Q: A glutamate on a helix of the target, a DinB-like domain-containing protein from Capnocytophaga, sits against the heavy-chain loops of an antibody Fv. How do substitutions in the antibody change the fit?

The target sequence: MDTLILKTQFEANFGLILKNLEGISAEESLIFPQNEANCVNWLLGHLIYSRNLVLKILGKNSVWNDEHFAFYGRYINAKDVTEKLIDFELLKSYFQQTYKPLMDGLEQFENQPKSNIVELSFLSLHEIYHCGQIGYARRLLGKEGMIK

The starting Fv, numbered sequentially along each chain: VH: DVQLQESGPSLVKPSQTLSLTCSVTGDSITRDSWSWIRKFPGNRLEYMGYVRLLYGPIYNPSLKSRISITRDTSKNQYYLDLNSVTTEDTATYYCANRMSEYWGQGTLVTVSA VL: DIVLTQSPATLSVTPGNSVSLSCRASQSVDIALHWYQQKSHESPRLLIKFANERVSGIPSRFSGSGSGTDFTLSINSVETEDFGMYFCQQVLGKIHTFGGGTKLEIK

Computed backbone of the complex, before any changes:
């Protein structure tokens, strides 16, 4: 039961995030909606960072070198790292690479400590929170909302 | 689909400025960053730099102060200016998007007295 | 600069045989490596992006593998149309760099 619920949540989040990214160009992903709000580029990188935390809990490797991409991590203001932000197509490639190991790890996720289940549930909610931020940023770029 | 085509002179004298145009069709140049790449005799490829929409261009340090990459969104074109050329700048010049997914046909530019 | 070293410089092969081309980076580029084919009088053609993602329209006999510093382009059952130059490119940094190339020629 817990495995099915978590798989459903992470799979739905993956699809919703991709849907909110549709039609956003590499140049548009670097536009900051307001001076202090994060751009789509950073938000996607941060989602990959969060999925790497999920992969770690599941006993899987990160899809990137964590030290190289620490500027997508917690407590980072994207405006302070704009010159470090990497190509948007590369980010989308990393994001897609999270899917299979994450789903495989959840399939094998039995008899885990309660703390892992709680943490994965929170990371699923954290993921949809940032998906919502991308959806809002999308509207500020003048694009139509993808989730109606 | 996206197509790129280089245009400009095939012969440039030393000390002059090499100026090339890339015409892009099939998409707006505002949706990507756009680069120039050259291939020297002997098959060595060099990424020269690219122009961005929101920020200044990024240039290969080996070409710093000699290179300028600019764009004109109304014409859907972008440009290379390489100053003070020498015979060592003889190469085939390609335009391409930043991630080198789409390439132009290439244009040979010879720098000769 | 991230230096890419391709080996061998020239690879002679009889059509029908399989080959592997090597690209080694001076520092990690994670998965940010592209492979190109360039035939005489043509522009480079992207074969593989991000280490292992075959581009649409590229024959399945082409495949890429590796991450970090060591990368391989594999061509299973080489066809006569495959002869030419092969380049790797790192796309992690702002200024991309290319390997020196491998010439694939008929044995």
């Amino acid at each position: 039961m817990d495995t099915l619920i978590l798989k459903t949540q992470f799979e739905a989040n993956f699809g919703l995030i991709l849907k909110n990214l549709e039609g956003i160009s590499a140049e548009e992903s670097l536009i900051f909606p307001q001076n202090e709000a994060n751009c789509v580029n950073w938000l996607l990188g941060h989602l990959i960072y969060s999925r790497n935390l999920v992969l770690k809990i599941l006993g899987k490797n990160s899809v990137w070198n964590d030290e190289h991409f620490a500027f997508y991590g917690r407590y980072i203001n994207a405006k302070d790292v704009t010159e470090k932000l990497i190509d948007f197509e590369l980010l989308k490639s990393y994001f897609q690479q999270t899917y299979k190991p994450l789903m495989d790890g959840l399939e094998q996720f039995e008899n885990q400590p309660k703390s892992n289940i709680v943490e994965l549930s929170f990371l699923s909610l954290h993921e949809i929170y940032h998906c919502g931020q991308i959806g809002y940023a999308r509207r500020l770029l003048g694009k139509e909302g993808m989730i109606k | 689909d996206v197509q790129l085509q280089e245009s400009g002179p095939s012969l440039v004298k030393p000390s002059q400025t090499l100026s090339l145009t890339c015409s892009v069709t099939g998409d707006s140049i505002t949706r990507d960053s756009w680069s120039w790449i050259r291939k020297f005799p002997g098959n060595r490829l060099e990424y020269m730099g690219y122009v961005r929409l929101l920020y200044g261009p990024i240039y290969n340090p080996s070409l710093k102060s000699r290179i300028s990459i600019t764009r004109d969104t109304s014409k859907n074109q972008y440009y290379l200016d390489l100053n003070s050329v020498t015979t060592e700048d003889t190469a085939t010049y390609y335009c391409a998007n930043r991630m080198s997914e789409y390439w132009g046909q290439g244009t040979l530019v010879t720098v000769s007295a | 600069d991230i230096v890419l070293t391709q080996s061998p410089a020239t690879l002679s092969v009889t059509p029908g045989n399989s080959v592997s081309l090597s690209c080694r980076a001076s520092q990690s580029v994670d998965i940010a490596l592209h492979w190109y084919q360039q035939k005489s009088h043509e522009s480079p053609r992207l074969l593989i992006k991000f280490a292992n993602e075959r581009v649409s329209g590229i024959p399945s006999r082409f495949s890429g593998s590796g991450s970090g510093t060591d990368f391989t382009l594999s061509i299973n059952s080489v066809e006569t149309e495959d002869f030419g130059m092969y380049f790797c490119q790192q796309v992690l940094g702002k200024i991309h760099t290319f390997g020196g190339g491998t010439k694939l020629e008929i044995k």

A: Every structure and outcome here is a model's prediction, untested by any assay. That glutamate is target E27, hydrogen-bonded by heavy S33 and the backbone of heavy L53. The light chain lies along the helix carrying target L90 and Y94. Each mutant is built on, and compared with, the best design so far.

Q: Does heavy D32→R/light L92→W increase binding, decrease it or leave it unchanged?

A: Predicted binding decreases. Heavy D32 only grazes target E27, while light L92 rests against target F69. The mutant has no reliable placement, so the charge reversal and the added bulk are both suspects.

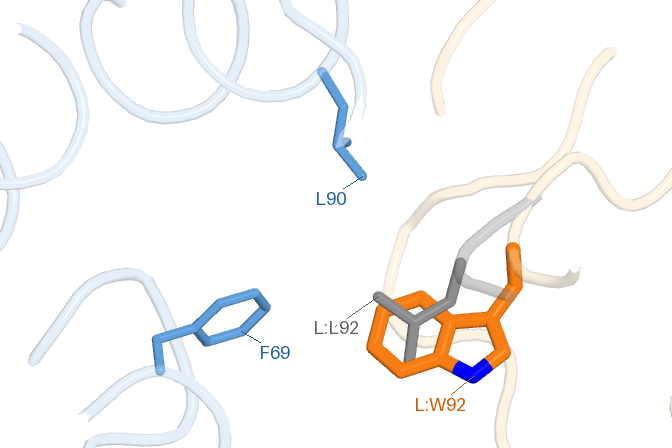
Light L92→W near target F69 and L90, with the old side chain gray, the new one orange and target residues blue. Only one of the repeated predictions is pictured each time, with dashes for its possible hydrogen bonds; the description keeps to bonds found in a majority of the models.

Q: Is heavy R31→T/L54→T a favourable change?

A: No, it is predicted to be unfavourable. Heavy R31 lies against target S25, near the like charge of K143, and heavy L54 covers target L30 and I31. Threonine offers less reach and less hydrophobic surface, but without a dependable model the cause stays open.

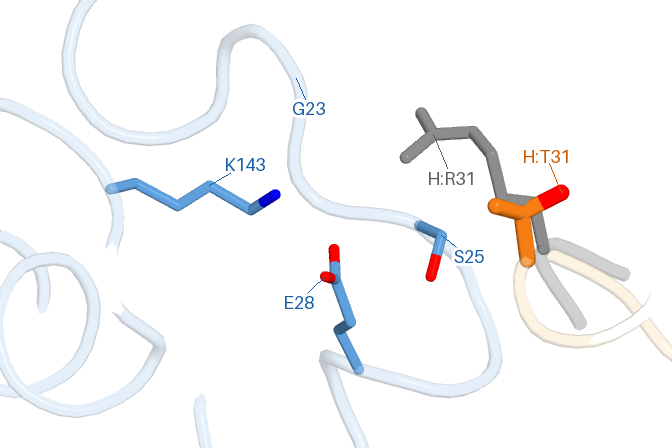
Heavy R31→T with target G23, S25, E28 and K143.

Q: Does heavy L53→E/light F50→P improve on the best design so far?

A: No, predicted binding is on a par, so it is not kept. Heavy E53 retains the backbone hydrogen bond to target E27. Light P50 touches only L90 of the ring's target partners E89, L90 and S93, and light E53 loses its bond to S93. New contacts, light D30 to target Y94 and light A51 to Q97, may compensate.

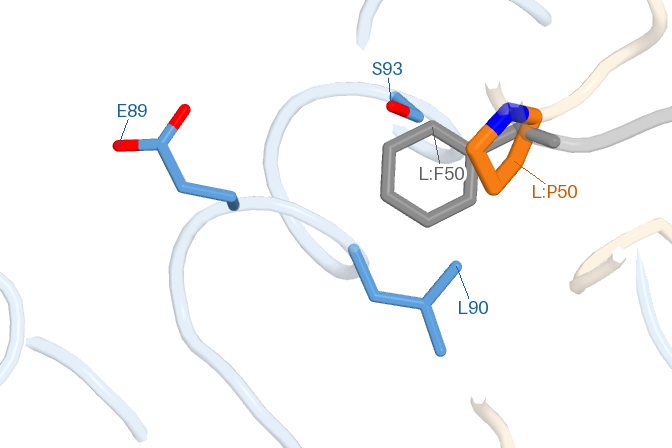
Light F50→P with target E89, L90 and S93.

Q: What does heavy R52→Q/Y55→A/R98→M do to affinity?

A: It lowers predicted affinity, and no convincing pose emerges. Heavy R52 only brushes the target, but heavy Y55 leans on target L30 and heavy R98 forms a salt bridge with target D87. Losing the ring or that charge pair could be costly.

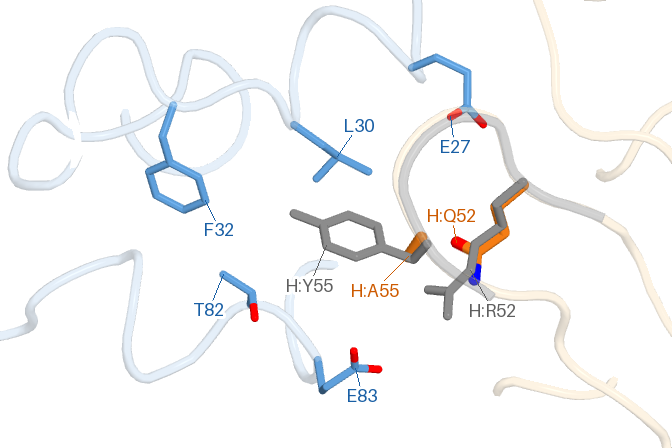
Heavy Y55→A/R52→Q, overlaid on the earlier pose, near target E27, L30, T82 and E83.

Q: Would light I31→F be a step backward?

A: No, it is a large predicted step forward and becomes the best design so far. The isoleucine contacts target L90 and Y94, whereas the longer, flat phenylalanine reaches Q97. Light D30 also settles against target Y94 with a hydrogen bond, and heavy R98 nestles against target D87, suggesting that the whole interface seats better.

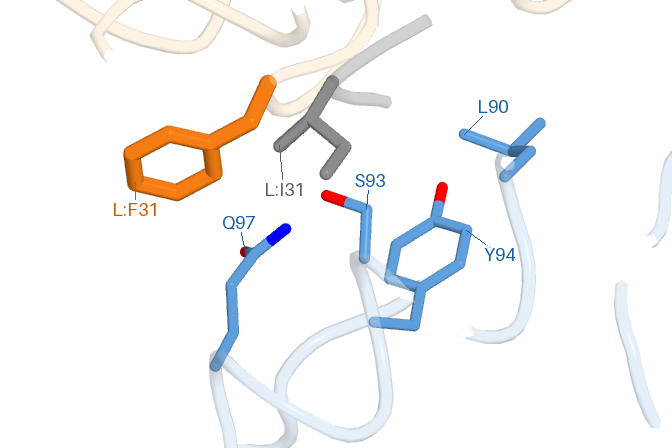
Light I31→F with target L90, S93, Y94 and Q97.

Q: Is binding preserved, improved or reduced following heavy L53→H/L54→E?

A: It is greatly reduced in the prediction, although light F31 gains contacts. Heavy H53 keeps the leucine's contacts with target E27. Heavy E54 adds a backbone bond to E27 but leaves target L30, and a carboxylate probably suits this hydrophobic patch beside a glutamate poorly.

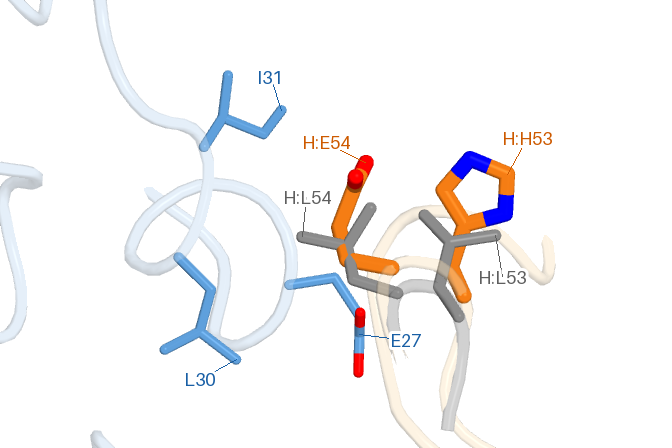
Heavy L54→E/L53→H with target E27, L30 and I31.

Q: How would you classify the effect of heavy R52→N/Y55→F?

A: As a decrease in predicted binding. Heavy R52 by now forms a salt bridge with target E83, which asparagine cannot replace. Heavy F55 meets target T82 as the tyrosine does, but packing on target E27, I31 and D87 loosens, which may contribute.

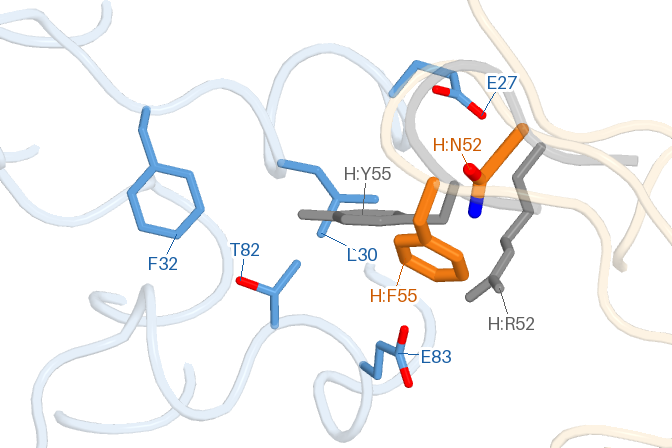
Heavy Y55→F/R52→N near target E27, L30, T82 and E83.

Q: Is heavy R52→G/L54→V/Y55→R favourable?

A: Yes, it is predicted to be favourable, and all three carry forward. Heavy G52 gives up the salt bridge to target E83, so that bridge is evidently dispensable here. Heavy V54 leaves target I31, keeps L30 and bonds to E27 through its backbone. Where the tyrosine touches target T82, heavy R55 also lies along L30 and hydrogen-bonds to the L85 backbone. Arginine's long stem and polar tip suit such mixed surroundings, though the credit cannot be divided yet.

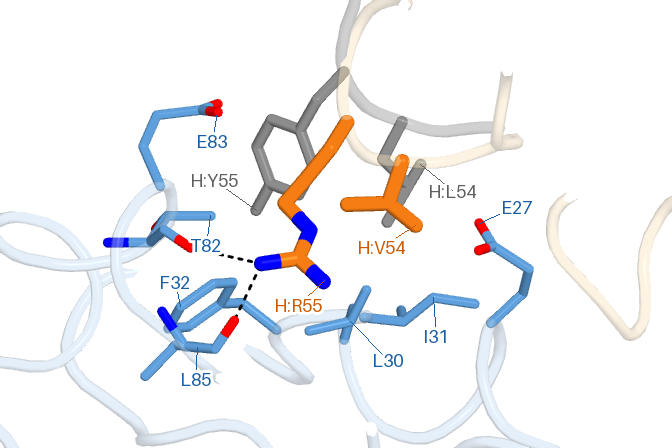
Heavy Y55→R/L54→V near target E27, L30, T82 and L85.

Q: Does heavy D32→K/L53→D/light F50→M bind better than the best design so far?

A: No, predicted binding declines sharply, leaving no trustworthy pose. The substitutions alter two heavy residues beside target E27 and remove the light-chain ring from target E89, L90 and S93. This is the second setback involving a positive charge at heavy 32, but neither isolates it.

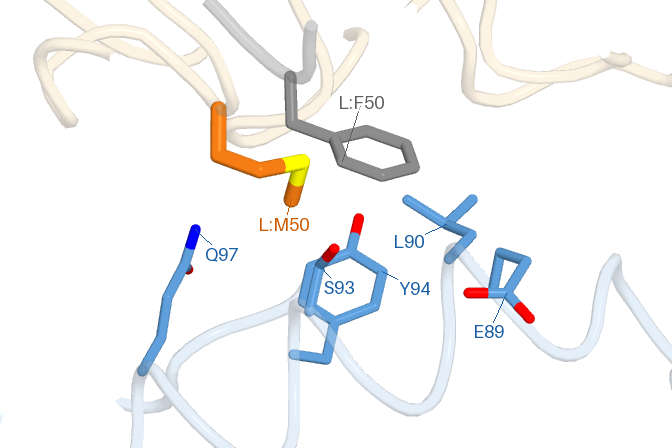
Light F50→M near target E89, L90 and S93.

Q: What does light D30→V do to affinity?

A: It lowers predicted affinity steeply. The aspartate hydrogen-bonds to target Y94, which valine's side chain cannot do. The mutant's placement is uncertain, but this lone substitution suggests that the bond is an important anchor.

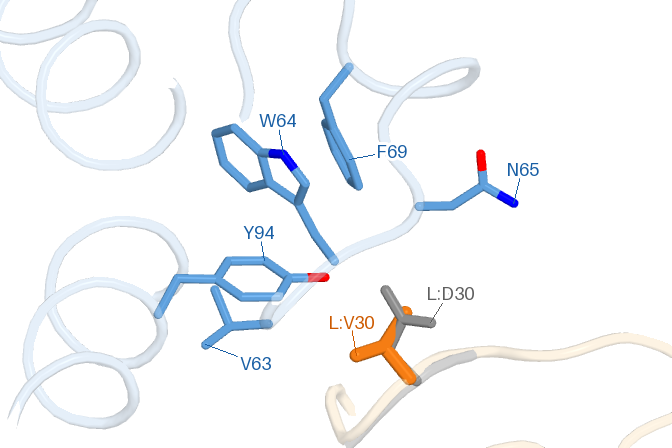
Light D30→V, overlaid on the earlier pose, near target W64, F69 and Y94.

Q: Would heavy S33→T be a step backward?

A: No, the prediction is more like standing still, and serine stays. Both residues offer a hydroxyl to target E27, and the extra methyl seems tolerated. Added packing of light D30 against target Y94 brings no clear benefit.

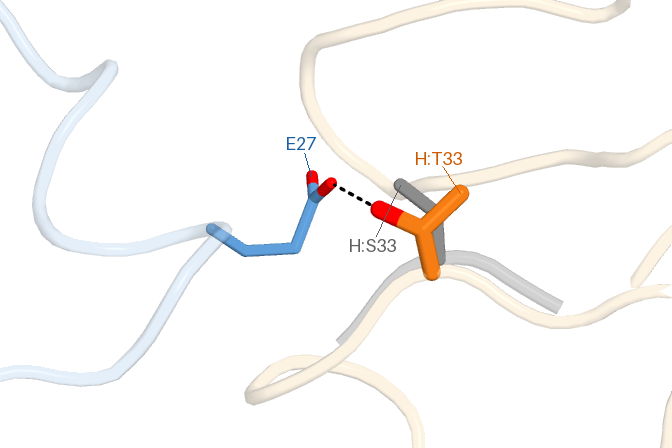
Heavy S33→T with target E27.

Q: Is binding preserved, improved or reduced with heavy R55→Y/light F31→N?

A: Predicted binding is much reduced, with no well-defined complex. Heavy 55 loses the arginine that bonds to the backbone of target L85. Light 31 trades a ring now spanning target L90, S93, Y94 and Q97 for a small amide. Either loss could be responsible.

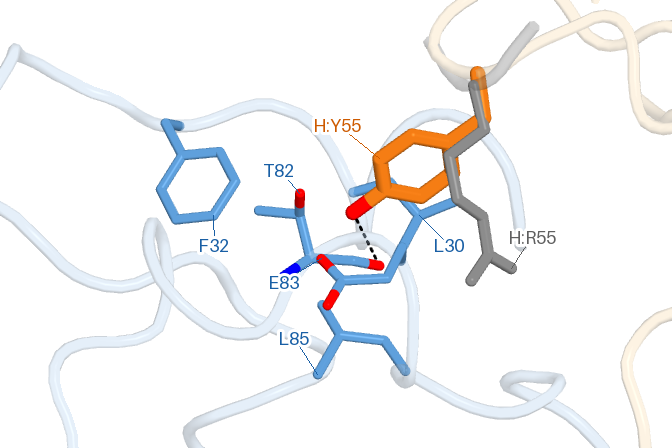
Heavy R55→Y near target L30, T82 and L85.

Q: Does heavy I58→V/light V29→I increase binding, decrease it or leave it unchanged?

A: Predicted binding increases, and both are kept. Neither position touches the target consistently, before or after. Light D30 gains packing on target Y94 while heavy M99 slips off target E89. The loops may be subtly repositioned, but the contacts do not explain the gain.

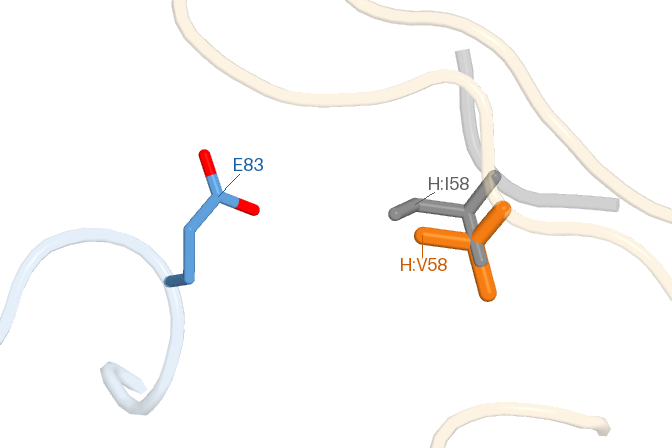
Heavy I58→V with target E83.

Q: Is light A32→L a favourable change?

A: No, the model finds it strongly unfavourable and cannot settle on a pose. The alanine's methyl sits against target L90, and leucine probably needs more room than that spot allows.

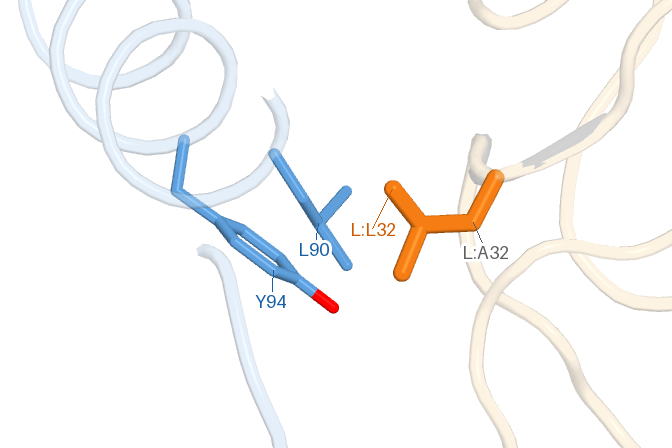
Light A32→L, overlaid on the earlier pose, with target L90 and Y94.

Q: Does heavy R31→K/V54→I/light F31→I improve on the best design so far?

A: No, predicted binding falls far behind. Heavy K31 keeps target S25 but loses the arginine's salt bridge to E28 and its backbone bond to E27. Heavy I54 adds contact with target I31, while heavy R55 withdraws from target T82 and E83. Light I31 gives up target S93 and Q97, reversing an earlier gain, so it is a likely contributor.

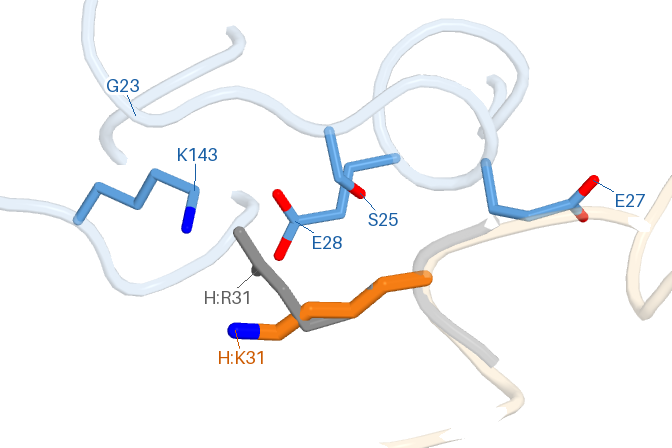
Heavy R31→K near target S25, E27, E28 and K143.

Q: What does heavy R55→L do to affinity?

A: It lowers predicted affinity greatly. Leucine keeps target L30 but loses the arginine's packing on T82 and E83 and its hydrogen bonds to the T82 and L85 backbone. Light A32 also leaves target L90. Hydrophobic contact alone appears insufficient at heavy 55.

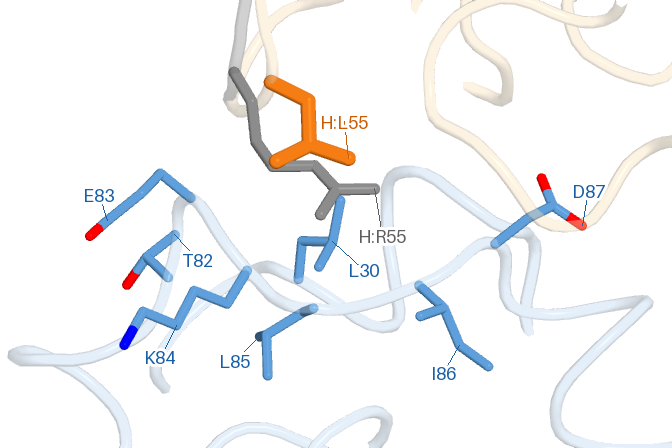
Heavy R55→L near target L30, T82, E83 and L85.

Q: Which design is best overall?

A: The one with heavy R52→G/L54→V/Y55→R/I58→V and light V29→I/I31→F. It is predicted to bind far better than the start, with a confidently modelled interface.

Its sequence: VH: DVQLQESGPSLVKPSQTLSLTCSVTGDSITRDSWSWIRKFPGNRLEYMGYVGLVRGPVYNPSLKSRISITRDTSKNQYYLDLNSVTTEDTATYYCANRMSEYWGQGTLVTVSA VL: DIVLTQSPATLSVTPGNSVSLSCRASQSIDFALHWYQQKSHESPRLLIKFANERVSGIPSRFSGSGSGTDFTLSINSVETEDFGMYFCQQVLGKIHTFGGGTKLEIK

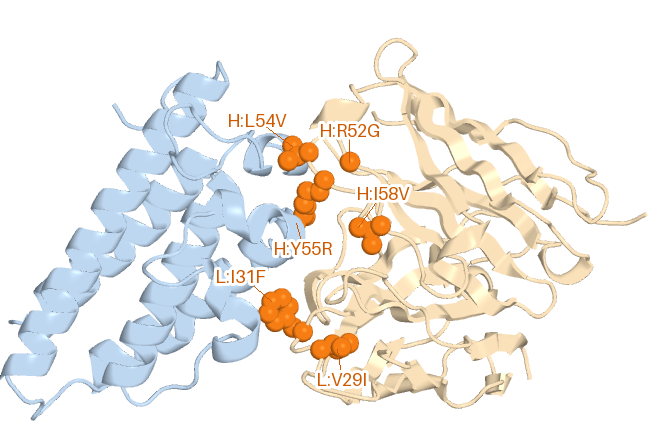
The final complex, with the target pale blue, the binder pale orange and side chains that differ from the start as orange spheres.

Q: What does this target want from a binder?

A: On the light chain, the predictions favour phenylalanine at 31 along the target's L90 to Q97 helix face, aspartate at 30 to bond with target Y94, and a small residue at 32 against target L90.

On the heavy chain, they favour arginine at 55, reaching past target L30 to the T82 and L85 backbone. Target E27 takes a small hydroxyl residue at heavy 33 and backbone bonds from heavy 53 and 54. Less certain, because they are only changed alongside other residues, are a hydrophobic side chain at heavy 54 and arginines at heavy 31 and 98, paired with target E28 and D87.

The predictions argue against hydrophobic replacements for light D30 or heavy R55, extra bulk at light 32 and smaller side chains at light 31. More tentatively, they disfavour an acid at heavy 54 and a positive charge at heavy 32.